How does a small protein grip a long helix whose nonpolar patches are interspersed with glutamates and lysines? It has to cover leucine, alanine and methionine while leaving the charged groups with partners or with water. That is the problem posed by this target, a DUF4398 domain-containing protein from Leptospirillum. All structures here are computed, and every verdict on binding is a prediction from a modelled interface rather than a measurement.

Target sequence: MKPLINRPHLVTTGVMLLSAIALGGCMSSGPKPDVAISQAKTAVDQADREGTRNYANYDLTLAKDKLKKARKEMKEGDYKEARFLAKEAKVDAELAEAKTQTAKTKEAEAELKKSMQSLEKEVTQPGMSSQ

Starting binder sequence: SEIREKAEKSDDPKELIEILKELRASPKFKGKIKRAIQKVIDSGEKLVEFLAENAEKAAALGGEAGAEIGETAAESHKSMISILKQAIYLLLDQ

Structure prediction before any mutation:
Amino acid sequence: MKPLINRPHLVTTGVMLLSAIALGGCMSSGPKPDVAISQAKTAVDQADREGTRNYANYDLTLAKDKLKKARKEMKEGDYKEARFLAKEAKVDAELAEAKTQTAKTKEAEAELKKSMQSLEKEVTQPGMSSQ
Amino acid sequence: SEIREKAEKSDDPKELIEILKELRASPKFKGKIKRAIQKVIDSGEKLVEFLAENAEKAAALGGEAGAEIGETAAESHKSMISILKQAIYLLLDQ
Repeated sequence: MKPLINRPHLVTTGVMLLSAIALGGCMSSGPKPDVAISQAKTAVDQADREGTRNYANYDLTLAKDKLKKARKEMKEGDYKEARFLAKEAKVDAELAEAKTQTAKTKEAEAELKKSMQSLEKEVTQPGMSSQ
Repeated sequence: SEIREKAEKSDDPKELIEILKELRASPKFKGKIKRAIQKVIDSGEKLVEFLAENAEKAAALGGEAGAEIGETAAESHKSMISILKQAIYLLLDQ
């Protein structure tokens, strides 16, 4: 008579599945860095809108690359590394934007200097009207 | 003169630009000189606009990024005042 109660492999299979779930949890290192990544994205997008590609593209590219890596690390469950990279991306984007603003200001100042030089030339040229 | 004294006492680039607009309107200045005065006015107004933006961004960014913007803005503000006054004095001497 063949016993129908001989199913220990089904119980063993169930235990193995629970163990696999526990191993998945070890990949997490703290809370998800949603805020840090969102803040980094906002900083990168703002720098991009200012035209930073034309003024500080190297720094902007570094920020974008770090943000991309931060998203990859979050997807892989390494939240500590993702948070670190996101915070670095934010700082890099903010510095890139600052370089962009200072460059634009210097361009506008140079335009004013050029306009003054043109005025000086027109006033001091022979034939200026004494009207 | 009253205009020279007003310019010397001013540290307001908008006021200095208004003085330049008054000088530009004078029948004394015609043709290329009048257009050259207008270019100084236009570039001055553009720089005023950028310096206003820099004040907002320096406050918003803070830290090293904000300090860099603020330092450049302070330097450019001083340069702008000097240039606008020089333009006024040059025109008054004509």

The binder lays its helices 3 and 4 along the target, mainly from target E94 to V123. Mutations are always in the binder, and the partners they contact belong to the target. Each variant is built on and compared with the baseline, the best design so far.

## Variant 1: K32I, S43F, I83D

The K32I, S43F, I83D variant is predicted to bind on par with the baseline. I32 still touches target E122. F43 trades a hydrogen bond to target S115 for packing, while D83 gives up target M116 but forms a salt bridge with K113. Gains and losses may cancel.

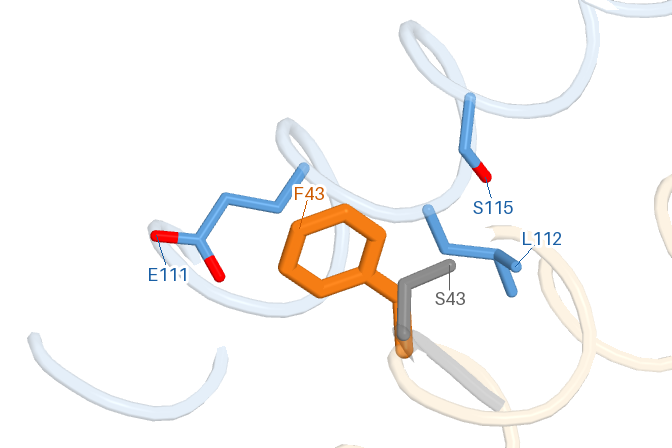
S43F beside target E111, L112 and S115, with the old side chain gray, the new one orange and target residues blue. The close-ups each come from a single predicted structure, whose polar contacts are dashed; the discussion ignores those that don't recur across predictions.

## Variant 2: Q94R

Q94R likely makes the binder neither tighter nor looser. This loop residue keeps its packing on target V123 and adds a hydrogen bond to that residue's backbone. At the interface's edge, such a bond may barely outcompete water.

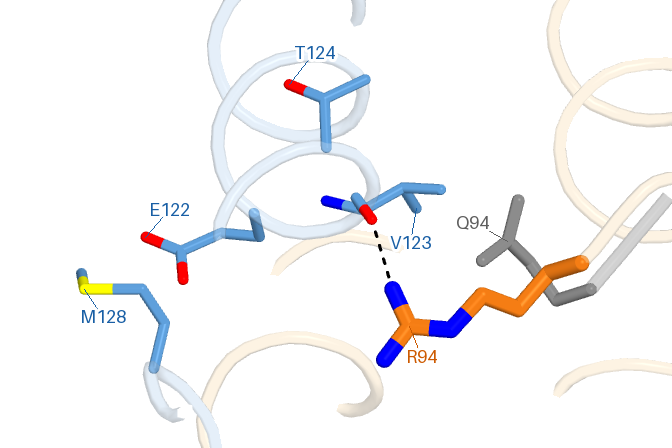
Q94R near target E122, V123, T124 and M128.

## Variant 3: K57A, S76N, L90F

The predicted effect of K57A, S76N and L90F on binding is neutral. A57 loses salt bridges to target E50 and E97 but packs against E97, A98 and Q101. N76 replaces a hydrogen bond to target E109 with packing, and F90 adds target M116 to the leucine's contacts. Extra packing may offset the lost polar bonds.

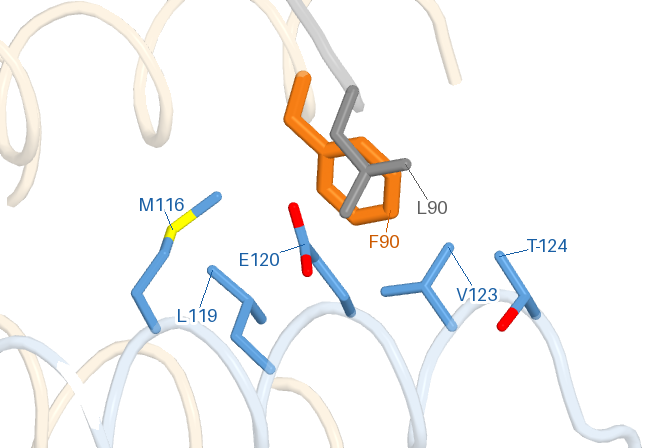
L90F with target M116, L119, E120 and V123.

## Variant 4: E75D

The E75D variant is expected to match the baseline in binding. Aspartate, one carbon shorter, loses the salt bridge to target K106 and finds no lasting replacement. That ion pair apparently contributes little.

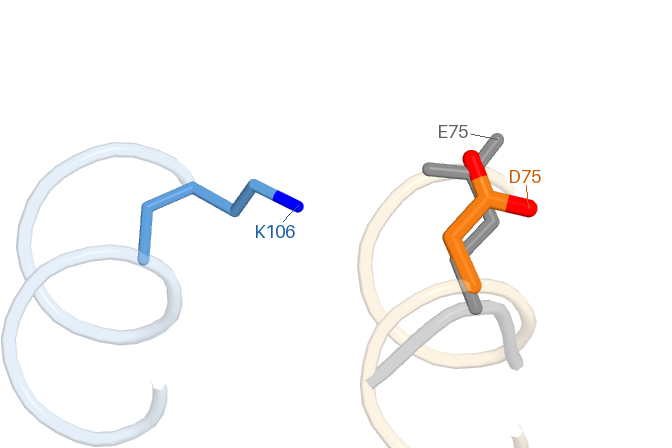
E75D and target K106.

## Variant 5: V40Y, K57N, I69V

V40Y, K57N and I69V together likely make the binder looser. Y40 spreads onto target L112 and M116, but binder K39 and S43 lose their hydrogen bonds to target S115, perhaps through crowding. N57 forfeits both salt bridges, and V69 no longer reaches target Q101. Any of these could be responsible.

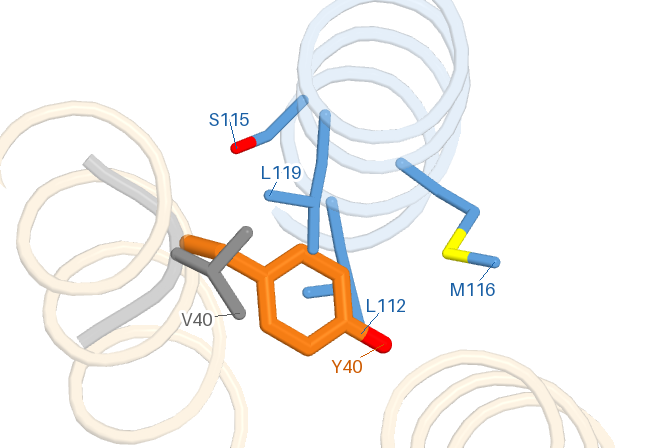
V40Y against target L112, S115, M116 and L119.

## Variant 6: V40I

The computed effect of V40I on binding is neutral. Isoleucine keeps valine's contacts with target S115 and L119 and adds M116. This helix 3 position seems to have room for another methyl group without rewarding it.

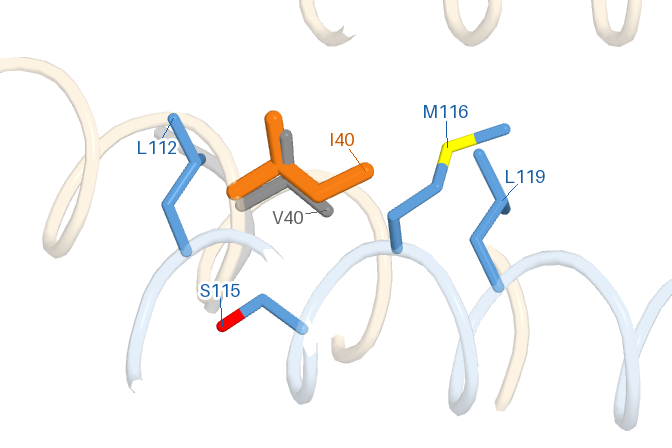
V40I facing target S115, M116 and L119.

## Variant 7: E64Q

The E64Q variant will presumably bind about as well as the baseline. Both side chains rest on target L95, so shape probably matters more than charge at this end of helix 4.

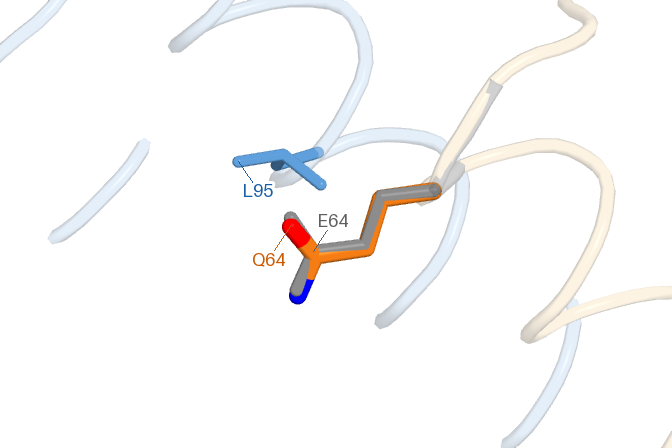
E64Q next to target L95.

## Variant 8: A36K, L47Y, L91F

A36K, L47Y and L91F leave the binder neither tighter nor looser in the model. K36 hydrogen-bonds to target S118, Y47 packs more broadly and hydrogen-bonds to target E109, and F91 reaches target V123. However, binder K39 loses its bond to target S115, and K57 its bridge to target E50. More contacts need not mean a better design.

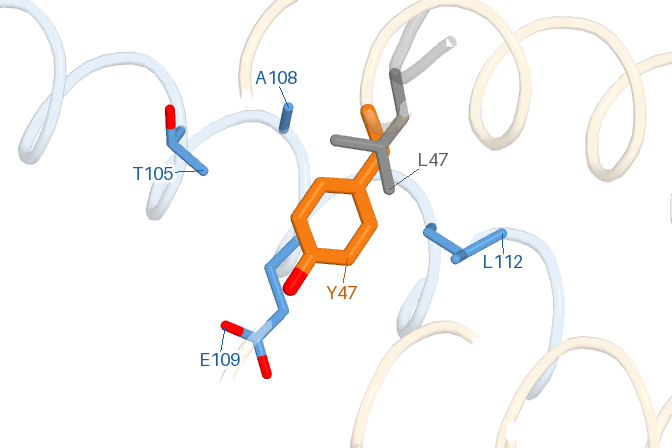
L47Y with target T105, A108, E109 and L112.

## Variant 9: F50V

The predicted effect of F50V on binding is an improvement. The phenylalanine in helix 3 lies against target K104 and A108, whereas valine touches T105. Binder K57 also loses its bridge to target E97. The contacts alone do not explain the gain, though a smaller side chain may let the helices settle together more comfortably. F50V enters the baseline.

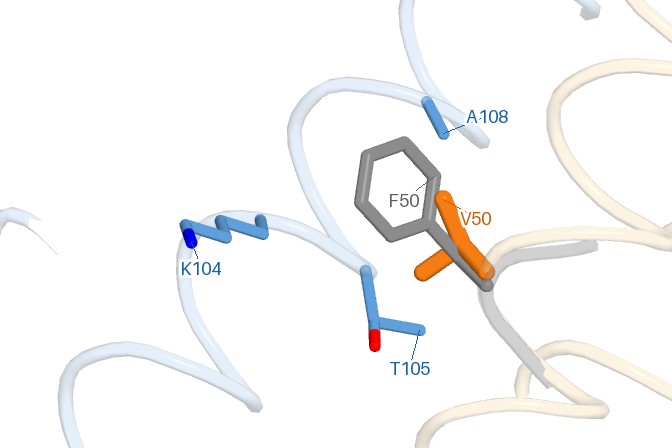
F50V near target K104, T105 and A108.

## Variant 10: I33M

The I33M variant is expected to bind on par with the new baseline. Methionine retains target E122 and V123 and drops S129, suggesting that either nonpolar side chain serves at this margin.

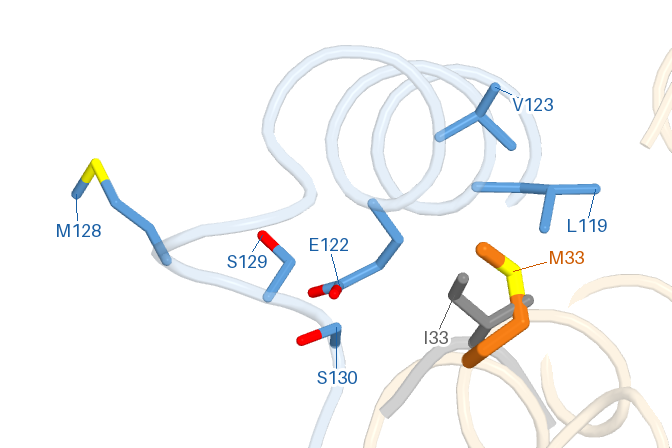
I33M near target E122, V123 and S129.

## Variant 11: K39T, N54Q, E68R

K39T, N54Q and E68R are predicted to make a tighter binder. T39 keeps the backbone hydrogen bond with target S115 and adds packing there. The longer Q54 moves its hydrogen bond from target T105 to Q101, which it also packs against. R68 settles on target A98, where glutamate only grazes the surface, and binder V50 shifts to target A108. Closer fit may explain the gain, but no mutation can be credited alone. All three are carried forward.

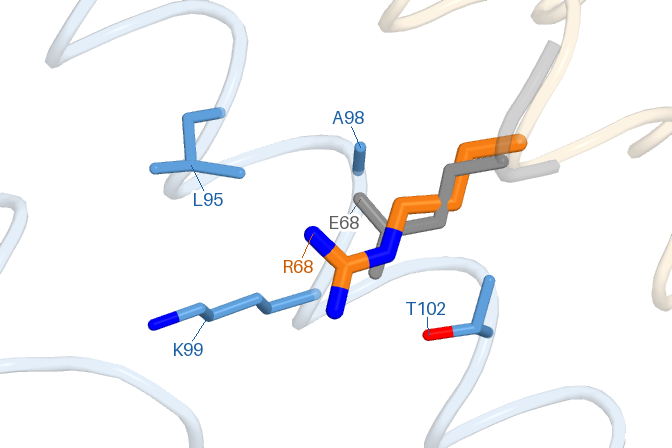
E68R beside target L95, A98, K99 and T102.

## Variant 12: V50I

The modelled effect of V50I on binding is neutral. Valine packs against target A108, while isoleucine only brushes K104, T105 and A108. A snug contact here appears unnecessary, and both branched side chains serve.

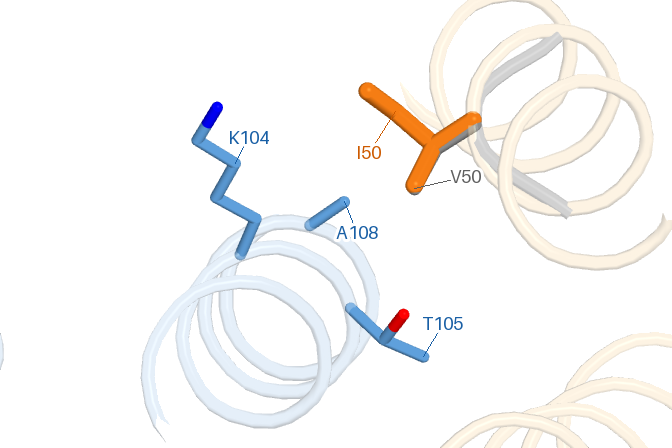
V50I near target K104, T105 and A108.

## Variant 13: V40L, Q54H, I69Q

The V40L, Q54H, I69Q variant is expected to bind more weakly than the baseline. L40 leaves target L119 for L112 and M116, and binder T39 loses hold of target S115. H54 hydrogen-bonds to target T105 instead of Q101. Q69 bonds to target T102 but places a polar amide against A98, where a hydrocarbon may suit better.

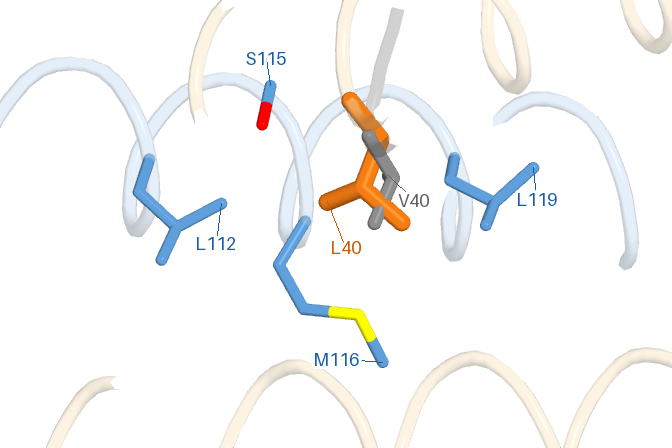
V40L among target L112, S115, M116 and L119.

## Variant 14: S79Y, M80W, L90V

S79Y, M80W and L90V likely make the binder looser. Y79 swaps a hydrogen bond to target E109 for packing, and W80 still touches only target L112 despite its bulk. V90 keeps target V123 but loses L119 and E120. Thinner coverage at this end of helix 4 is one plausible cause.

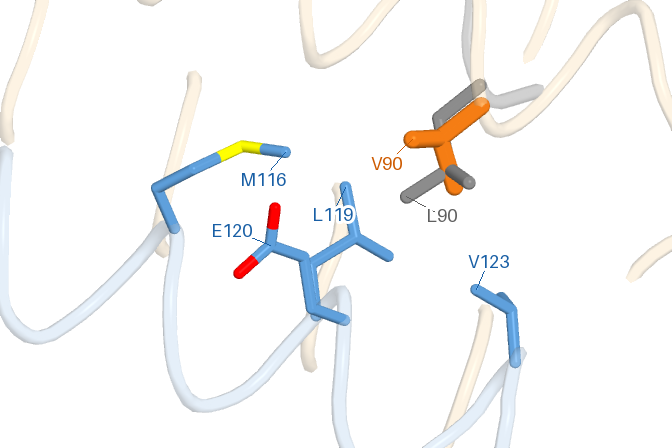
L90V with target L119, E120 and V123.

## Variant 15: S79N

The predicted effect of S79N on binding is neutral. Asparagine preserves the hydrogen bond to target E109 and adds some packing. Either small donor seems to satisfy the carboxylate.

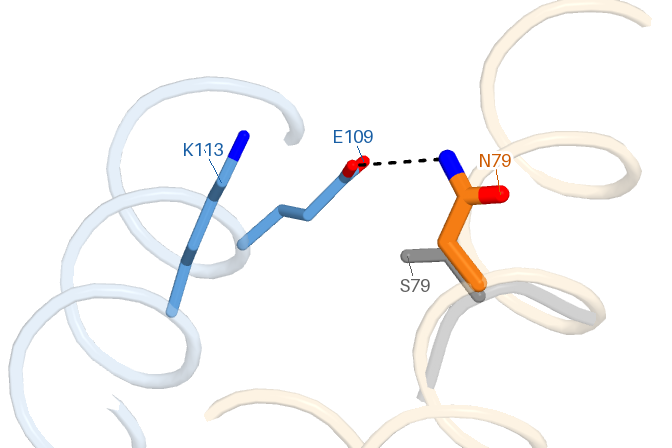
S79N beside target E109 and K113.

## Variant 16: L51K, K57Y, L90V

The L51K, K57Y, L90V variant is predicted to bind far more weakly than the baseline. K51 makes no lasting contact where leucine skims target T105. Y57 packs on target E97 and Q101 but loses the bridge to E50, and V90 again retreats from target L119 and E120. Binder T39 and Q54 also lose their hydrogen bonds to target S115 and Q101. Since K57A is tolerated in variant 3, the lost charge probably cannot explain so large a drop alone.

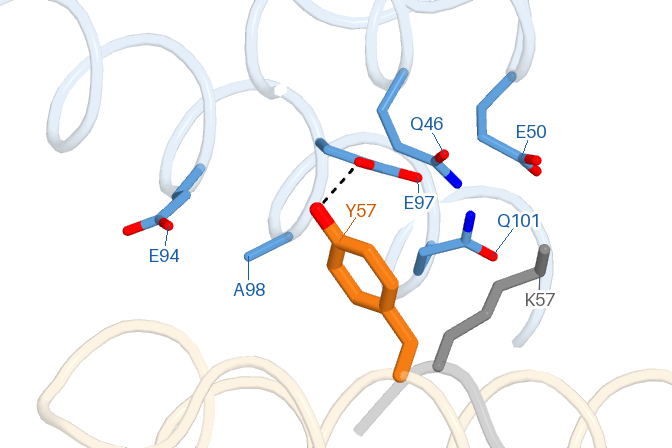
K57Y near target E50, E97 and Q101.

## Variant 17: R68K

R68K likely makes the binder neither tighter nor looser. Lysine keeps the positive charge but makes only glancing contact with target L95, A98 and T102. Arginine's packing on A98 therefore seems dispensable.

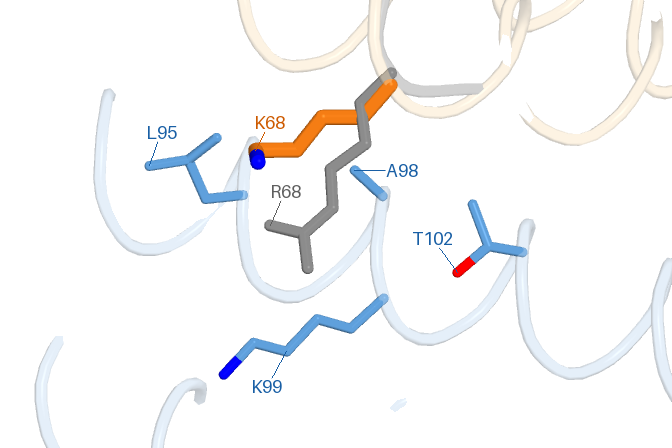
R68K beside target L95, A98 and T102.

## Variant 18: I33K, Q54H, T72N

The computed effect of I33K, Q54H and T72N on binding is a reduction. K33 keeps target E122 and V123, and H54 gains hydrogen bonds to target T102 and T105 while losing the one to Q101. N72 retains only T102 of the threonine's partners, dropping target T105 and K106, and binder K57 loses its bridge to target E50. The new bonds apparently fail to repay these losses.

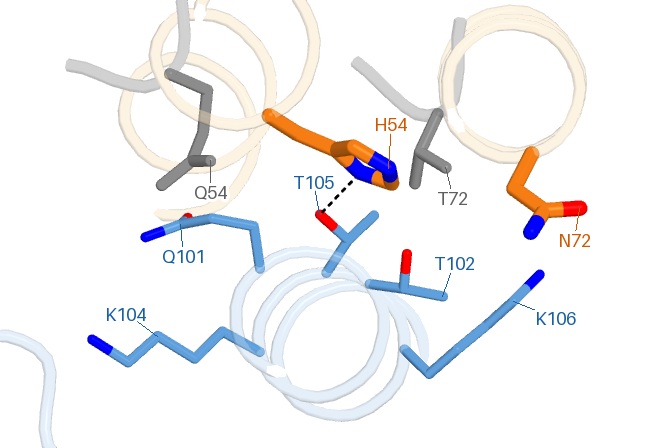
Q54H and T72N with target Q101, T102, T105 and K106.

## What this target wants

The best design is variant 11, which carries K39T, F50V, N54Q and E68R. It has a confidently modelled interface and is predicted to bind better than the start.

Final binder sequence: SEIREKAEKSDDPKELIEILKELRASPKFKGKIKRAIQTVIDSGEKLVEVLAEQAEKAAALGGEAGARIGETAAESHKSMISILKQAIYLLLDQ

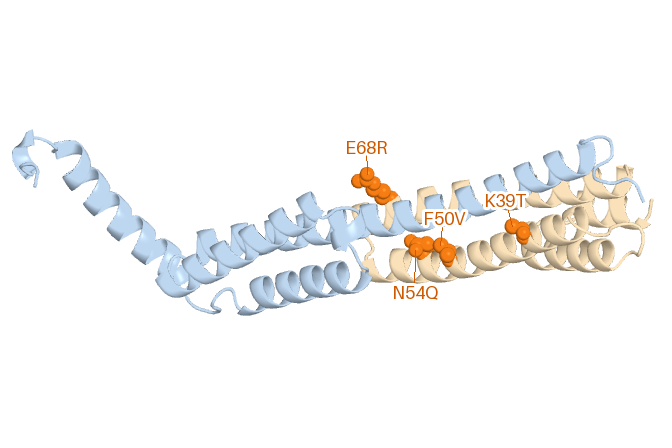
The final complex, with the target pale blue, the binder pale orange and the side chains that differ from the start as orange spheres.

The predictions favor a nonpolar strip of well-fitted side chains: valine or isoleucine at binder 40 against target L119, leucine or phenylalanine at 90 across target L119 to V123, and isoleucine at 69 over target A98. Binder L47, M80 and T72 cover the middle stretch. At binder 50, the one position where a lone mutation brings a gain, they favor a compact branched residue over phenylalanine.

The favored design borders this strip with polar partners: binder T39 and S43 for target S115, Q54 for target Q101, and small donors at 76 and 79 for target E109. Arginine or lysine serves at binder 68, while the charges at binder 64 and the salt bridge from 75 appear optional.

The predictions argue against tyrosine or leucine at binder 40, valine or glutamine at 69, histidine at 54 and valine at 90, although each appears only alongside other mutations. Added bulk or an extra hydrogen bond is no reliable route to better predicted binding, especially when it displaces a neighbor's contacts.